Editing a minibinder against a Ruegeria ATP-binding protein

The surface that the binder covered was a largely helical face of an ATP-binding protein from Ruegeria, where exposed hydrophobic side chains lay next to acidic ones. All structures and binding outcomes described here were computed, not measured.

The target sequence, which may be one domain of the protein, was: MRAVWPMDQKVTFQMLKAEIQLANTLSAVPGLLDQLDRTLAAMDVPDADAFQVKLALEELITNAINYGFDAGQTSQLEVALQRQNEDLICELRDHGRIFNPLDVVEPDVTLDVDHRKVGGLGVFFVRQVMDDVSYERAGNMNVMRLRKTLGREGE

The starting design, a 68-residue minibinder, was: MEELAEILREVKEEVIEMIKEELGEEEYEKYKSLIGSLEKMSKNVKEALIFFITLAMIVRRRRRYRQQ

Predicted structure:
């Protein structure tokens, strides 16, 4: 009955946008990572790119959870994902205190271990695996925006 | 720069063993590709060292997700 299903043309269904919410607690992060795996696969993001994006988002999310809120403060974070051709655009949004992690000084691994800043290591990693990283305070919301051109992992 | 290069070799070996011990051989295969990419992207020994230290932090932090 080929005449009854117009999908006989090889149409690939690809998710182009997704939004994920999570609580501002470390216990919510495993669920976020599982959902990122499914979402990035549905967006047809190559496995190597998806893995790097997942790690970069994990770094930024744990940073926002650890530094953006007082103890006992409950809130939600949002991760917005959008695929535009060969670019993946990610946004992390939170309503925590004003904090731009990109202002952290680049770590110097030759310095005394006691003077190393942990947050600088994660941000340096994010900057290296993503093609663009920016921060904006939009009203009462922190917005981190990341962009990765997909398909370059082999070289 | 022998000191930093030797530190990198030792850190790389430790991180690889930690990933295998914490996550198992099957999960480690996902990190093999990442490790190769990070080494290619690294401009110098310092950048490579930072990547491996960050990987160690990521793997160790995941224990805390379960502990609450």
């Amino acid at each position: 009955m080929r005449a009854v299903w117009p999908m006989d043309q090889k149409v690939t269904f690809q998710m182009l946008k997704a939004e994920i919410q999570l609580a501002n607690t470390l216990s919510a992060v495993p669920g976020l990572l599982d959902q990122l795996d499914r979402t990035l696969a549905a967006m047809d993001v190559p496995d190597a790119d998806a893995f790097q994006v997942k790690l970069a988002l994990e770094e930024l999310i744990t940073n926002a959870i650890n530094y953006g809120f007082d103890a006992g403060q409950t809130s939600q974070l949002e991760v917005a994902l959008q695929r535009q051709n060969e670019d993946l655009i990610c946004e992390l949004r939170d309503h925590g205190r004003i904090f731009n992690p990109l202002d952290v000084v680049e770590p110097d691994v030759t310095l005394d271990v006691d003077h190393r800043k942990v947050g600088g290591l994660g941000v340096f990693f994010v900057r290296q695996v993503m093609d663009d990283v920016s921060y904006e305070r939009a009203g009462n919301m922190n917005v981190m925006r990341l962009r990765k051109t997909l398909g370059r992992e082999g070289e | 720069m022998e000191e930093l290069a030797e530190i990198l070799r030792e850190v790389k070996e430790e991180v690889i063993e930690m990933i295998k011990e914490e996550l198992g051989e099957e999960e480690y295969e996902k990190y093999k590709s990442l490790i190769g990419s990070l080494e290619k992207m690294s401009k110098n020994v310092k950048e490579a060292l930072i990547f491996f230290i960050t990987l160690a932090m990521i793997v160790r932090r995941r224990r805390r997700y379960r502990q609450q």

The binder's second helix lay against target F51, Q52 and F125. Its third helix ran from target V109, L121 and F124, past the acidic pair E58 and E59, to V29 and P30. Each candidate was made from the best design so far and compared with it. Edited positions always belong to the binder.

The first candidate combined R to K at position 62 with Y to V at position 65, and its predicted binding was weaker. In the third helix, R62 had formed a salt bridge with target E58, while Y65 had hydrogen-bonded to E58 and rested against target L26, V29, P30 and T62. The candidate could not be placed reliably on the target. Valine lacks tyrosine's reach and hydroxyl, a plausible cost, but the two edits could not be judged separately.

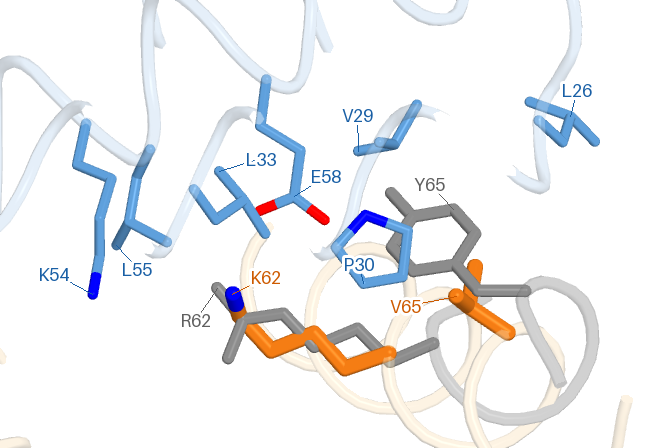
R to K at position 62 and Y to V at position 65, laid onto the earlier pose near target V29, P30 and E58, with old side chains gray, new ones orange and target residues blue. Each close-up shows one of several predicted models, with close polar atoms joined by dashes; the discussion ignores those that don't recur across predictions.

I to K at position 58 was computed to be strongly unfavorable. The isoleucine, in the third helix, had sat against target L55 and E59, and with lysine no dependable pose emerged. A positive charge might seem to suit the nearby glutamates, but the site probably needed a compact nonpolar side chain.

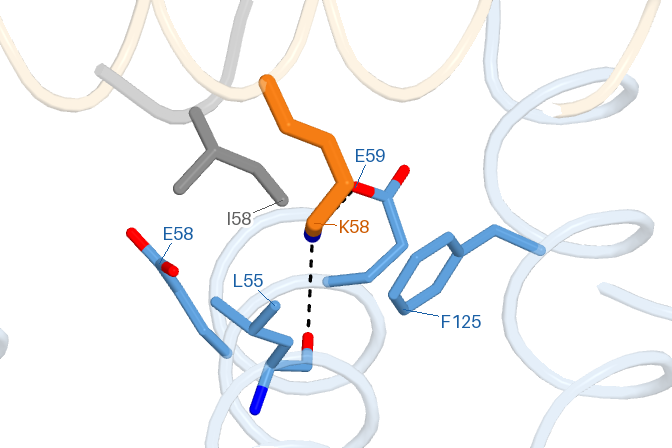
I to K at position 58, with target L55, E58, E59 and F125.

L to K at position 38 gave a poorer predicted binder. From the second helix, the leucine had contacted target F125, whereas the lysine candidate had no well-defined placement. A charged group was presumably an inferior partner for that hydrophobic ring.

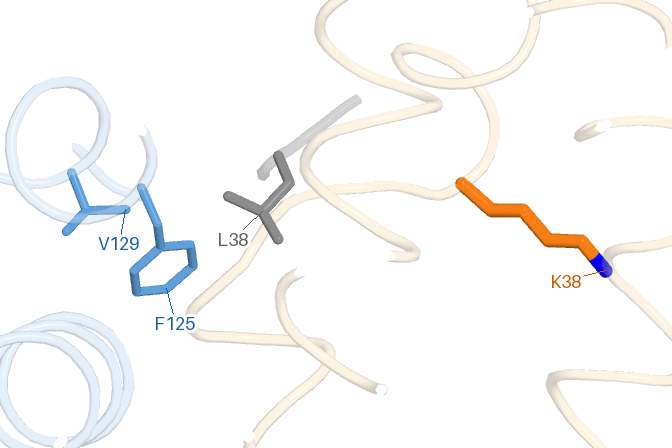
L to K at position 38, laid onto the earlier pose beside target F125 and V129.

With I to R at position 58, predicted binding was much weaker. As with lysine, the isoleucine's fit against target L55 and E59 gave way to an uncertain pose. The two results together suggested that a long, charged side chain was out of place here, even with acids close by.

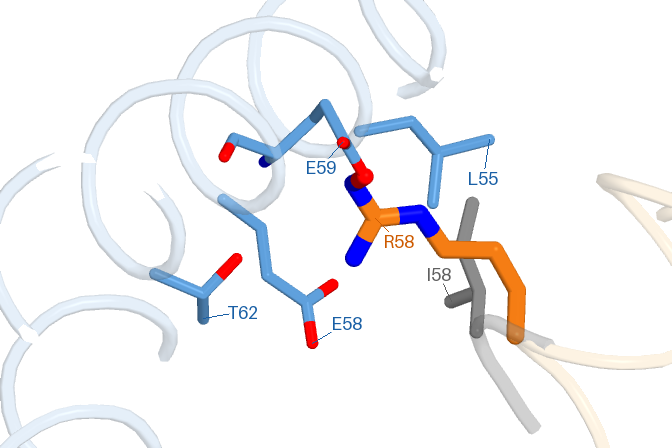
I to R at position 58, with target L55, E58, E59 and T62.

The predicted effect of L to Y at position 55 was strongly negative. This third-helix leucine had only grazed the target's own L55, and the tyrosine candidate found no reliable pose. So light a contact did not explain the loss, though the larger ring may have crowded the interface or the binder's own helices.

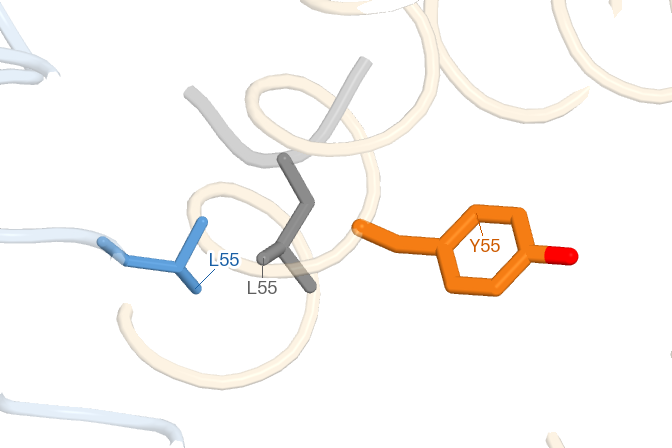
L to Y at binder position 55, with target L55.

F to L at position 51 was computed to be favorable. The leucine, in the third helix, kept the phenylalanine's contacts with target F124, F125 and Q128. Elsewhere, binder M41 gained contact with target Q128 and V129, while binder M57 eased away from target L121. The smaller hydrophobic side chain may have let the second helix settle closer. This edit was carried forward.

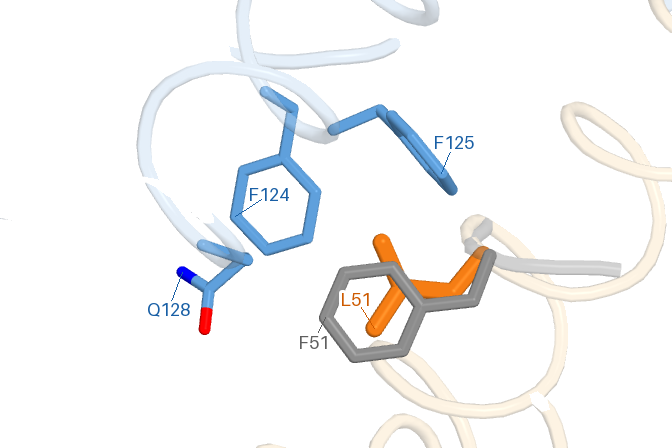
F to L at binder position 51, with target F124, F125 and Q128.

R to Q at position 64 made a much poorer predicted binder. The arginine, late in the third helix, had held no consistent contact with the target, yet the glutamine candidate could not be placed with confidence. The contacts offered no explanation.

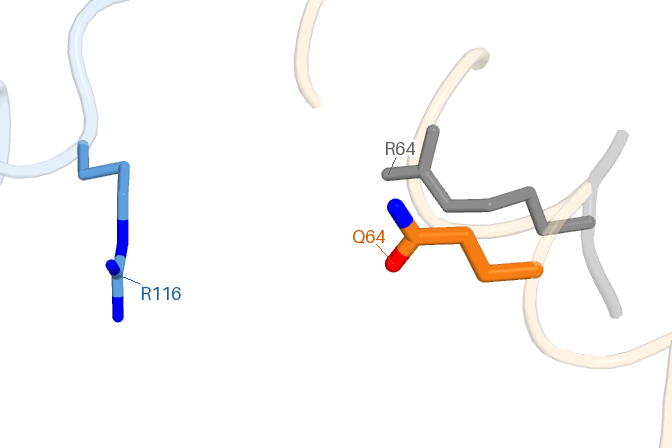
R to Q at position 64, with target R116.

After R to Y at position 61, predicted binding was about the same. The third-helix arginine had formed salt bridges with target E58 and E59 and touched T62. The tyrosine instead met target L33 in a shifted pose, and contacts were lost between binder L38 and target F125, binder M41 and target Q128, and binder I50 and target P107. The salt bridges thus appeared replaceable, but the exchange brought no gain and was not kept.

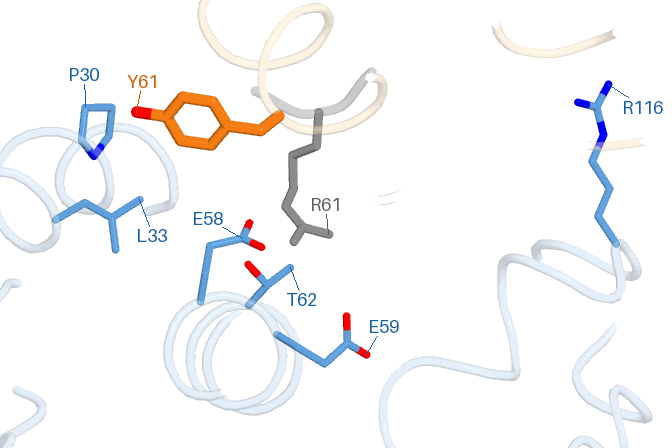
R to Y at position 61, with target L33, E58, E59 and T62.

M to Q at position 57 was computed to be neutral. The methionine, also in the third helix, had by then only brushed target R116 and L121, and the glutamine still brushed L121. Such a marginal site apparently tolerated a polar side chain of similar length. The methionine stayed.

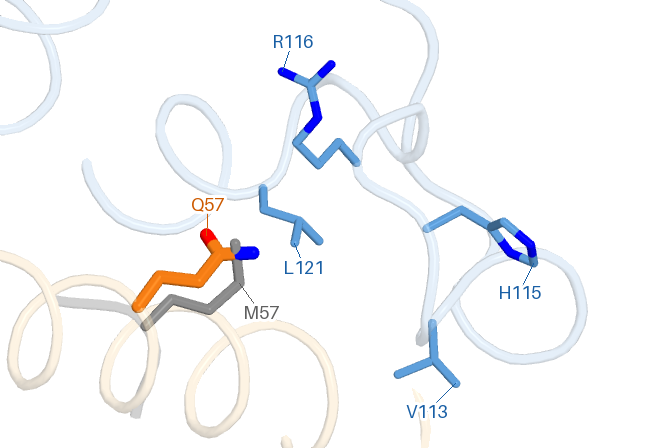
M to Q at position 57, with target R116 and L121.

The next candidate paired K to G at position 30 with L to I at position 51, and the predicted effect was strongly negative. K30, in the second helix, had lain against target F51, and binder L51 against target F124, F125 and Q128. No trustworthy pose remained. Glycine removes a side chain and tends to destabilize helices, while isoleucine branches closer to the backbone than leucine, so either edit could have been responsible.

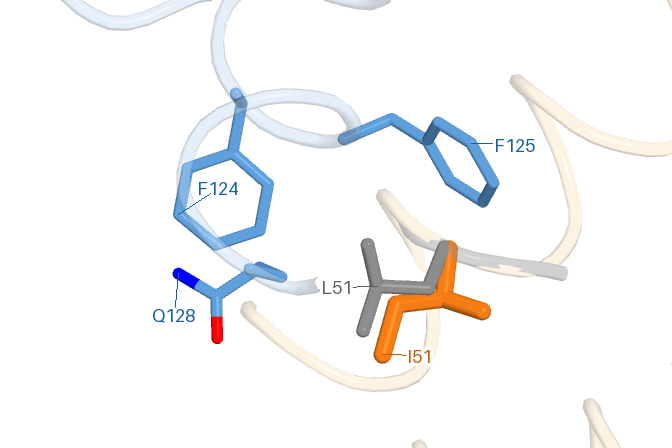
L to I at position 51, with target F124, F125 and Q128.

T to V at position 54 weakened predicted binding. The valine kept the threonine's third-helix contacts with target L121 and F125, but binder L38 lost its contact with target F125. The two side chains have nearly the same shape, and only threonine has a hydroxyl. T54 had hydrogen-bonded to the backbone of target L121 in the starting design, so that group may have mattered, although the bond was not evident in the best design so far.

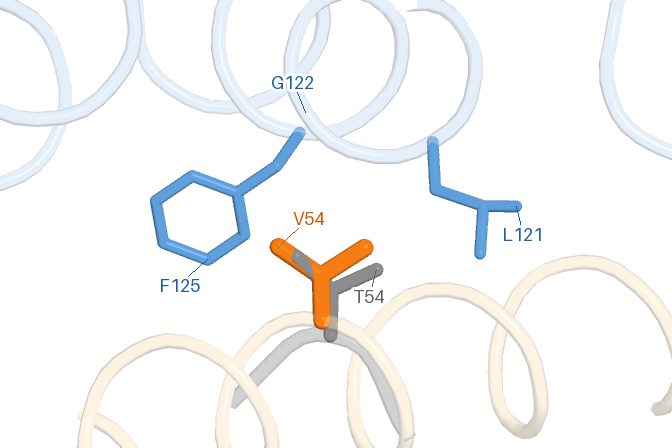
T to V at position 54, with target L121, G122 and F125.

Y to S at position 65 was computed to be highly unfavorable. The tyrosine had covered target V29 and P30 and hydrogen-bonded to target E58, and the serine candidate had no secure placement. Serine retains a hydroxyl but on a far shorter side chain. In line with the earlier valine candidate, this suggested that the ring's size and reach were important.

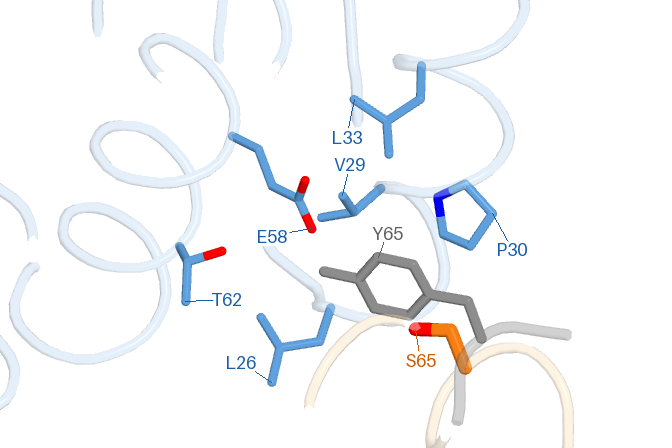
Y to S at position 65, with target V29, P30 and E58.

S to Y at position 37 left predicted binding essentially unchanged. The second-helix serine had been just within reach of target Q52 and E153. Tyrosine made fuller contact with Q52, but binder M41 lost target V129, and the two changes may have offset each other. The edit was set aside.

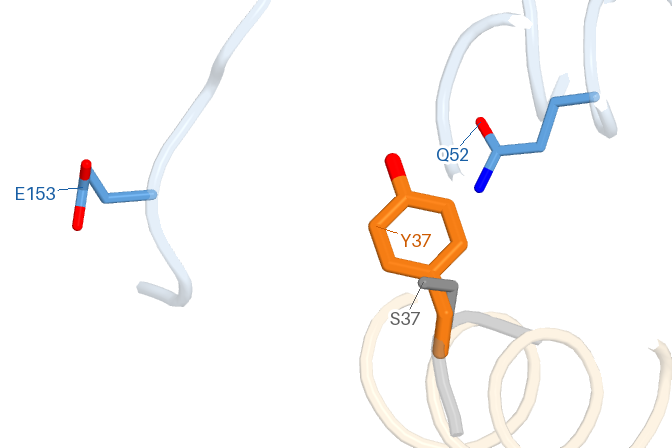
S to Y at position 37, with target Q52 and E153.

Together, K to Q at position 30 and K to E at position 46 gave a better predicted binder. Q30 rested on target F51 as the lysine had. At position 46, in the third helix, the lysine's contact with target V109 dwindled to a light touch with glutamate. These contacts did not explain the gain. Lowering the binder's positive charge may have helped, but neither edit was tested alone. Both were carried forward.

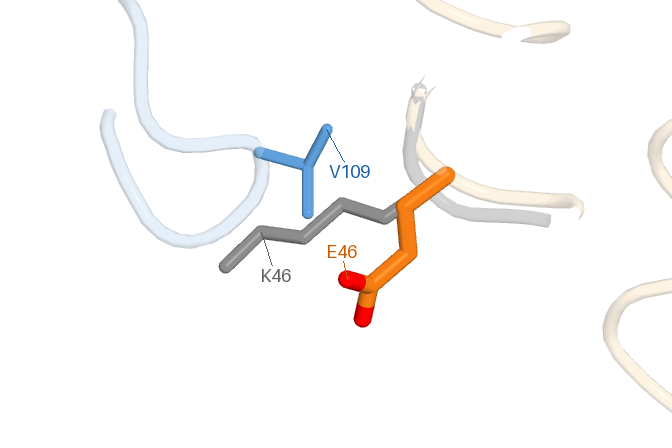
K to E at position 46, with target V109.

With R to F at position 62, predicted binding was stronger. The arginine had formed a salt bridge with target E58 but also sat near the like charge of target K54. The phenylalanine nestled against target L33, L55 and E58. It probably helped by removing that repulsion and covering hydrophobic surface, while binder R61 remained to pair with the glutamates. This candidate became the best design so far.

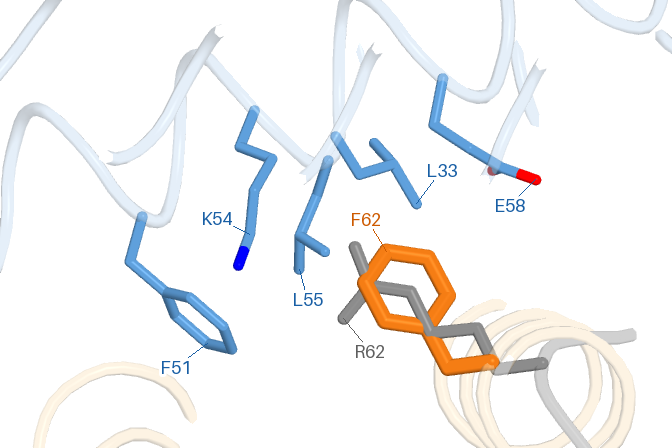
R to F at position 62, with target L33, K54, L55 and E58.

Y to L at position 31 had a large negative predicted effect. The second-helix tyrosine had contacted target F51, and the leucine reached both F51 and L55 of the target, but the pose shifted. Binder L23 and E27 now met target F51, and binder Q30 met target D47. Meanwhile binder L34 lost target F51, M41 lost target V129, and I50 lost target F124. The tyrosine may have held the binder in a position that served those hydrophobic contacts better.

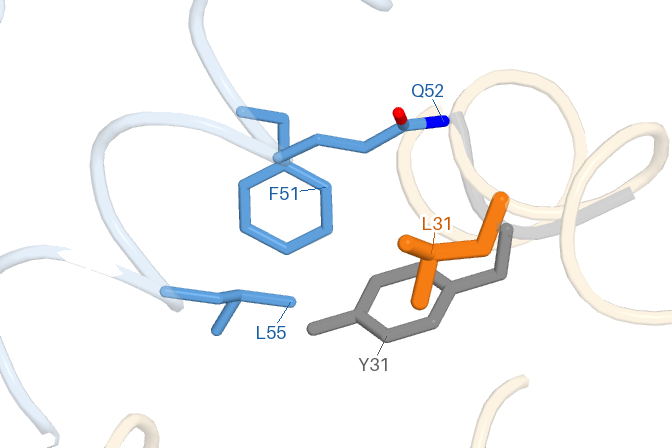
Y to L at position 31, with the old binder laid onto the new pose beside target F51, Q52 and L55.

Combining L to M at position 23 with R to K at position 66 was computed to be very unfavorable. Neither position, in the first and third helices respectively, had a lasting target contact before or after, yet the binder adopted a different pose. The local contacts could not account for this, and neither edit could be singled out.

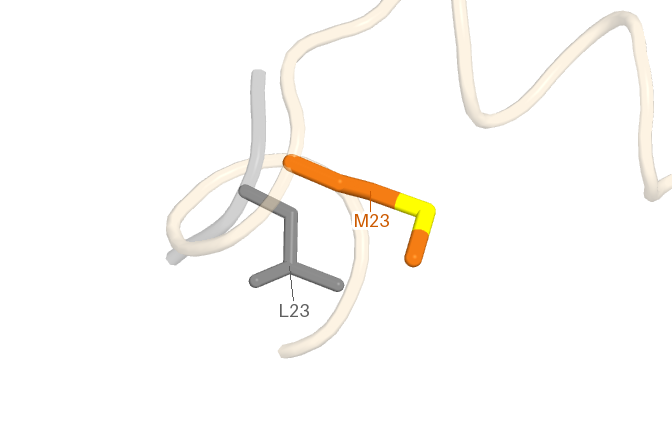
L to M at position 23, with the old binder laid onto the new pose and no target residue close enough to draw.

Y to F at position 28 made predicted binding far weaker. Neither ring made a persistent contact with the target from this second-helix site, so the interface gave no explanation. The lost hydroxyl may have had a role within the binder itself.

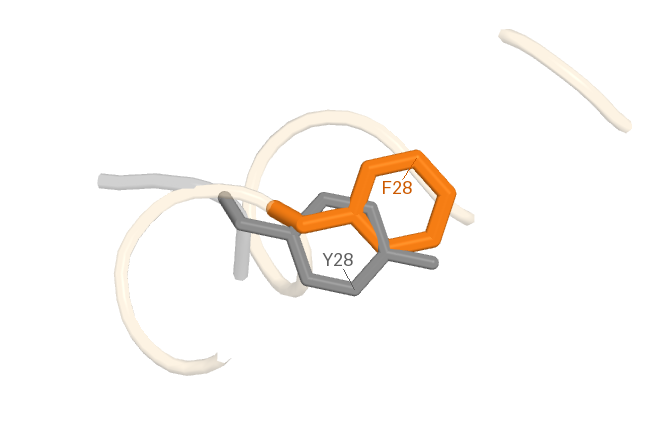
Y to F at position 28, with no target residue close enough to draw.

The best design overall carried K to Q at position 30, K to E at position 46, F to L at position 51 and R to F at position 62. It was a far better predicted binder than the starting design, and its interface was modelled with confidence.

Its sequence was: MEELAEILREVKEEVIEMIKEELGEEEYEQYKSLIGSLEKMSKNVEEALILFITLAMIVRRFRRYRQQ

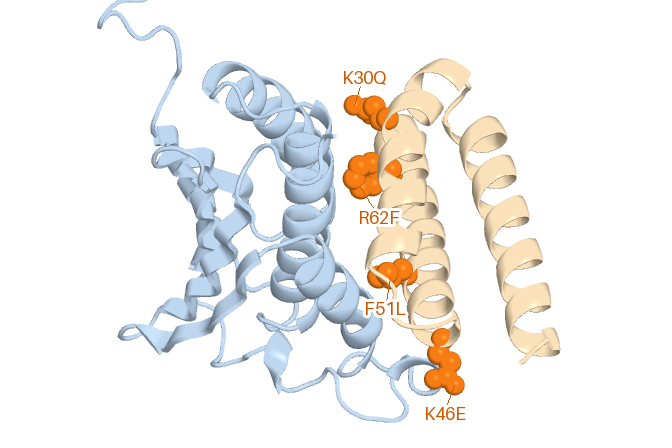
The final complex, with the target pale blue, the binder pale orange and the side chains that differ from the start as orange spheres.

For this target, the predictions favored hydrophobic cover of the patch formed by L121, F124, F125 and V129, supplied by binder L38, M41, I50, L51 and I58. Leucine was preferred to phenylalanine at position 51, and threonine to valine at position 54, where the final design hydrogen-bonded to the backbone of target L121. Binder Q30, Y31 and L34 surrounded target F51, with tyrosine preferred to leucine at position 31. Around target L33 and E58, the predictions favored aromatic side chains: phenylalanine at position 62, and at position 65 a tyrosine that also covered target V29 and P30 and hydrogen-bonded to E58. Binder R61 paired with target E58 and E59, though tyrosine there did about as well.

The predictions disfavored positive charge at positions 38 and 58, a bulky ring at position 55 and a small side chain at position 65. They also favored keeping Y28 and R64, a reminder that even a mild edit at a position with no steady target contact can greatly weaken predicted binding.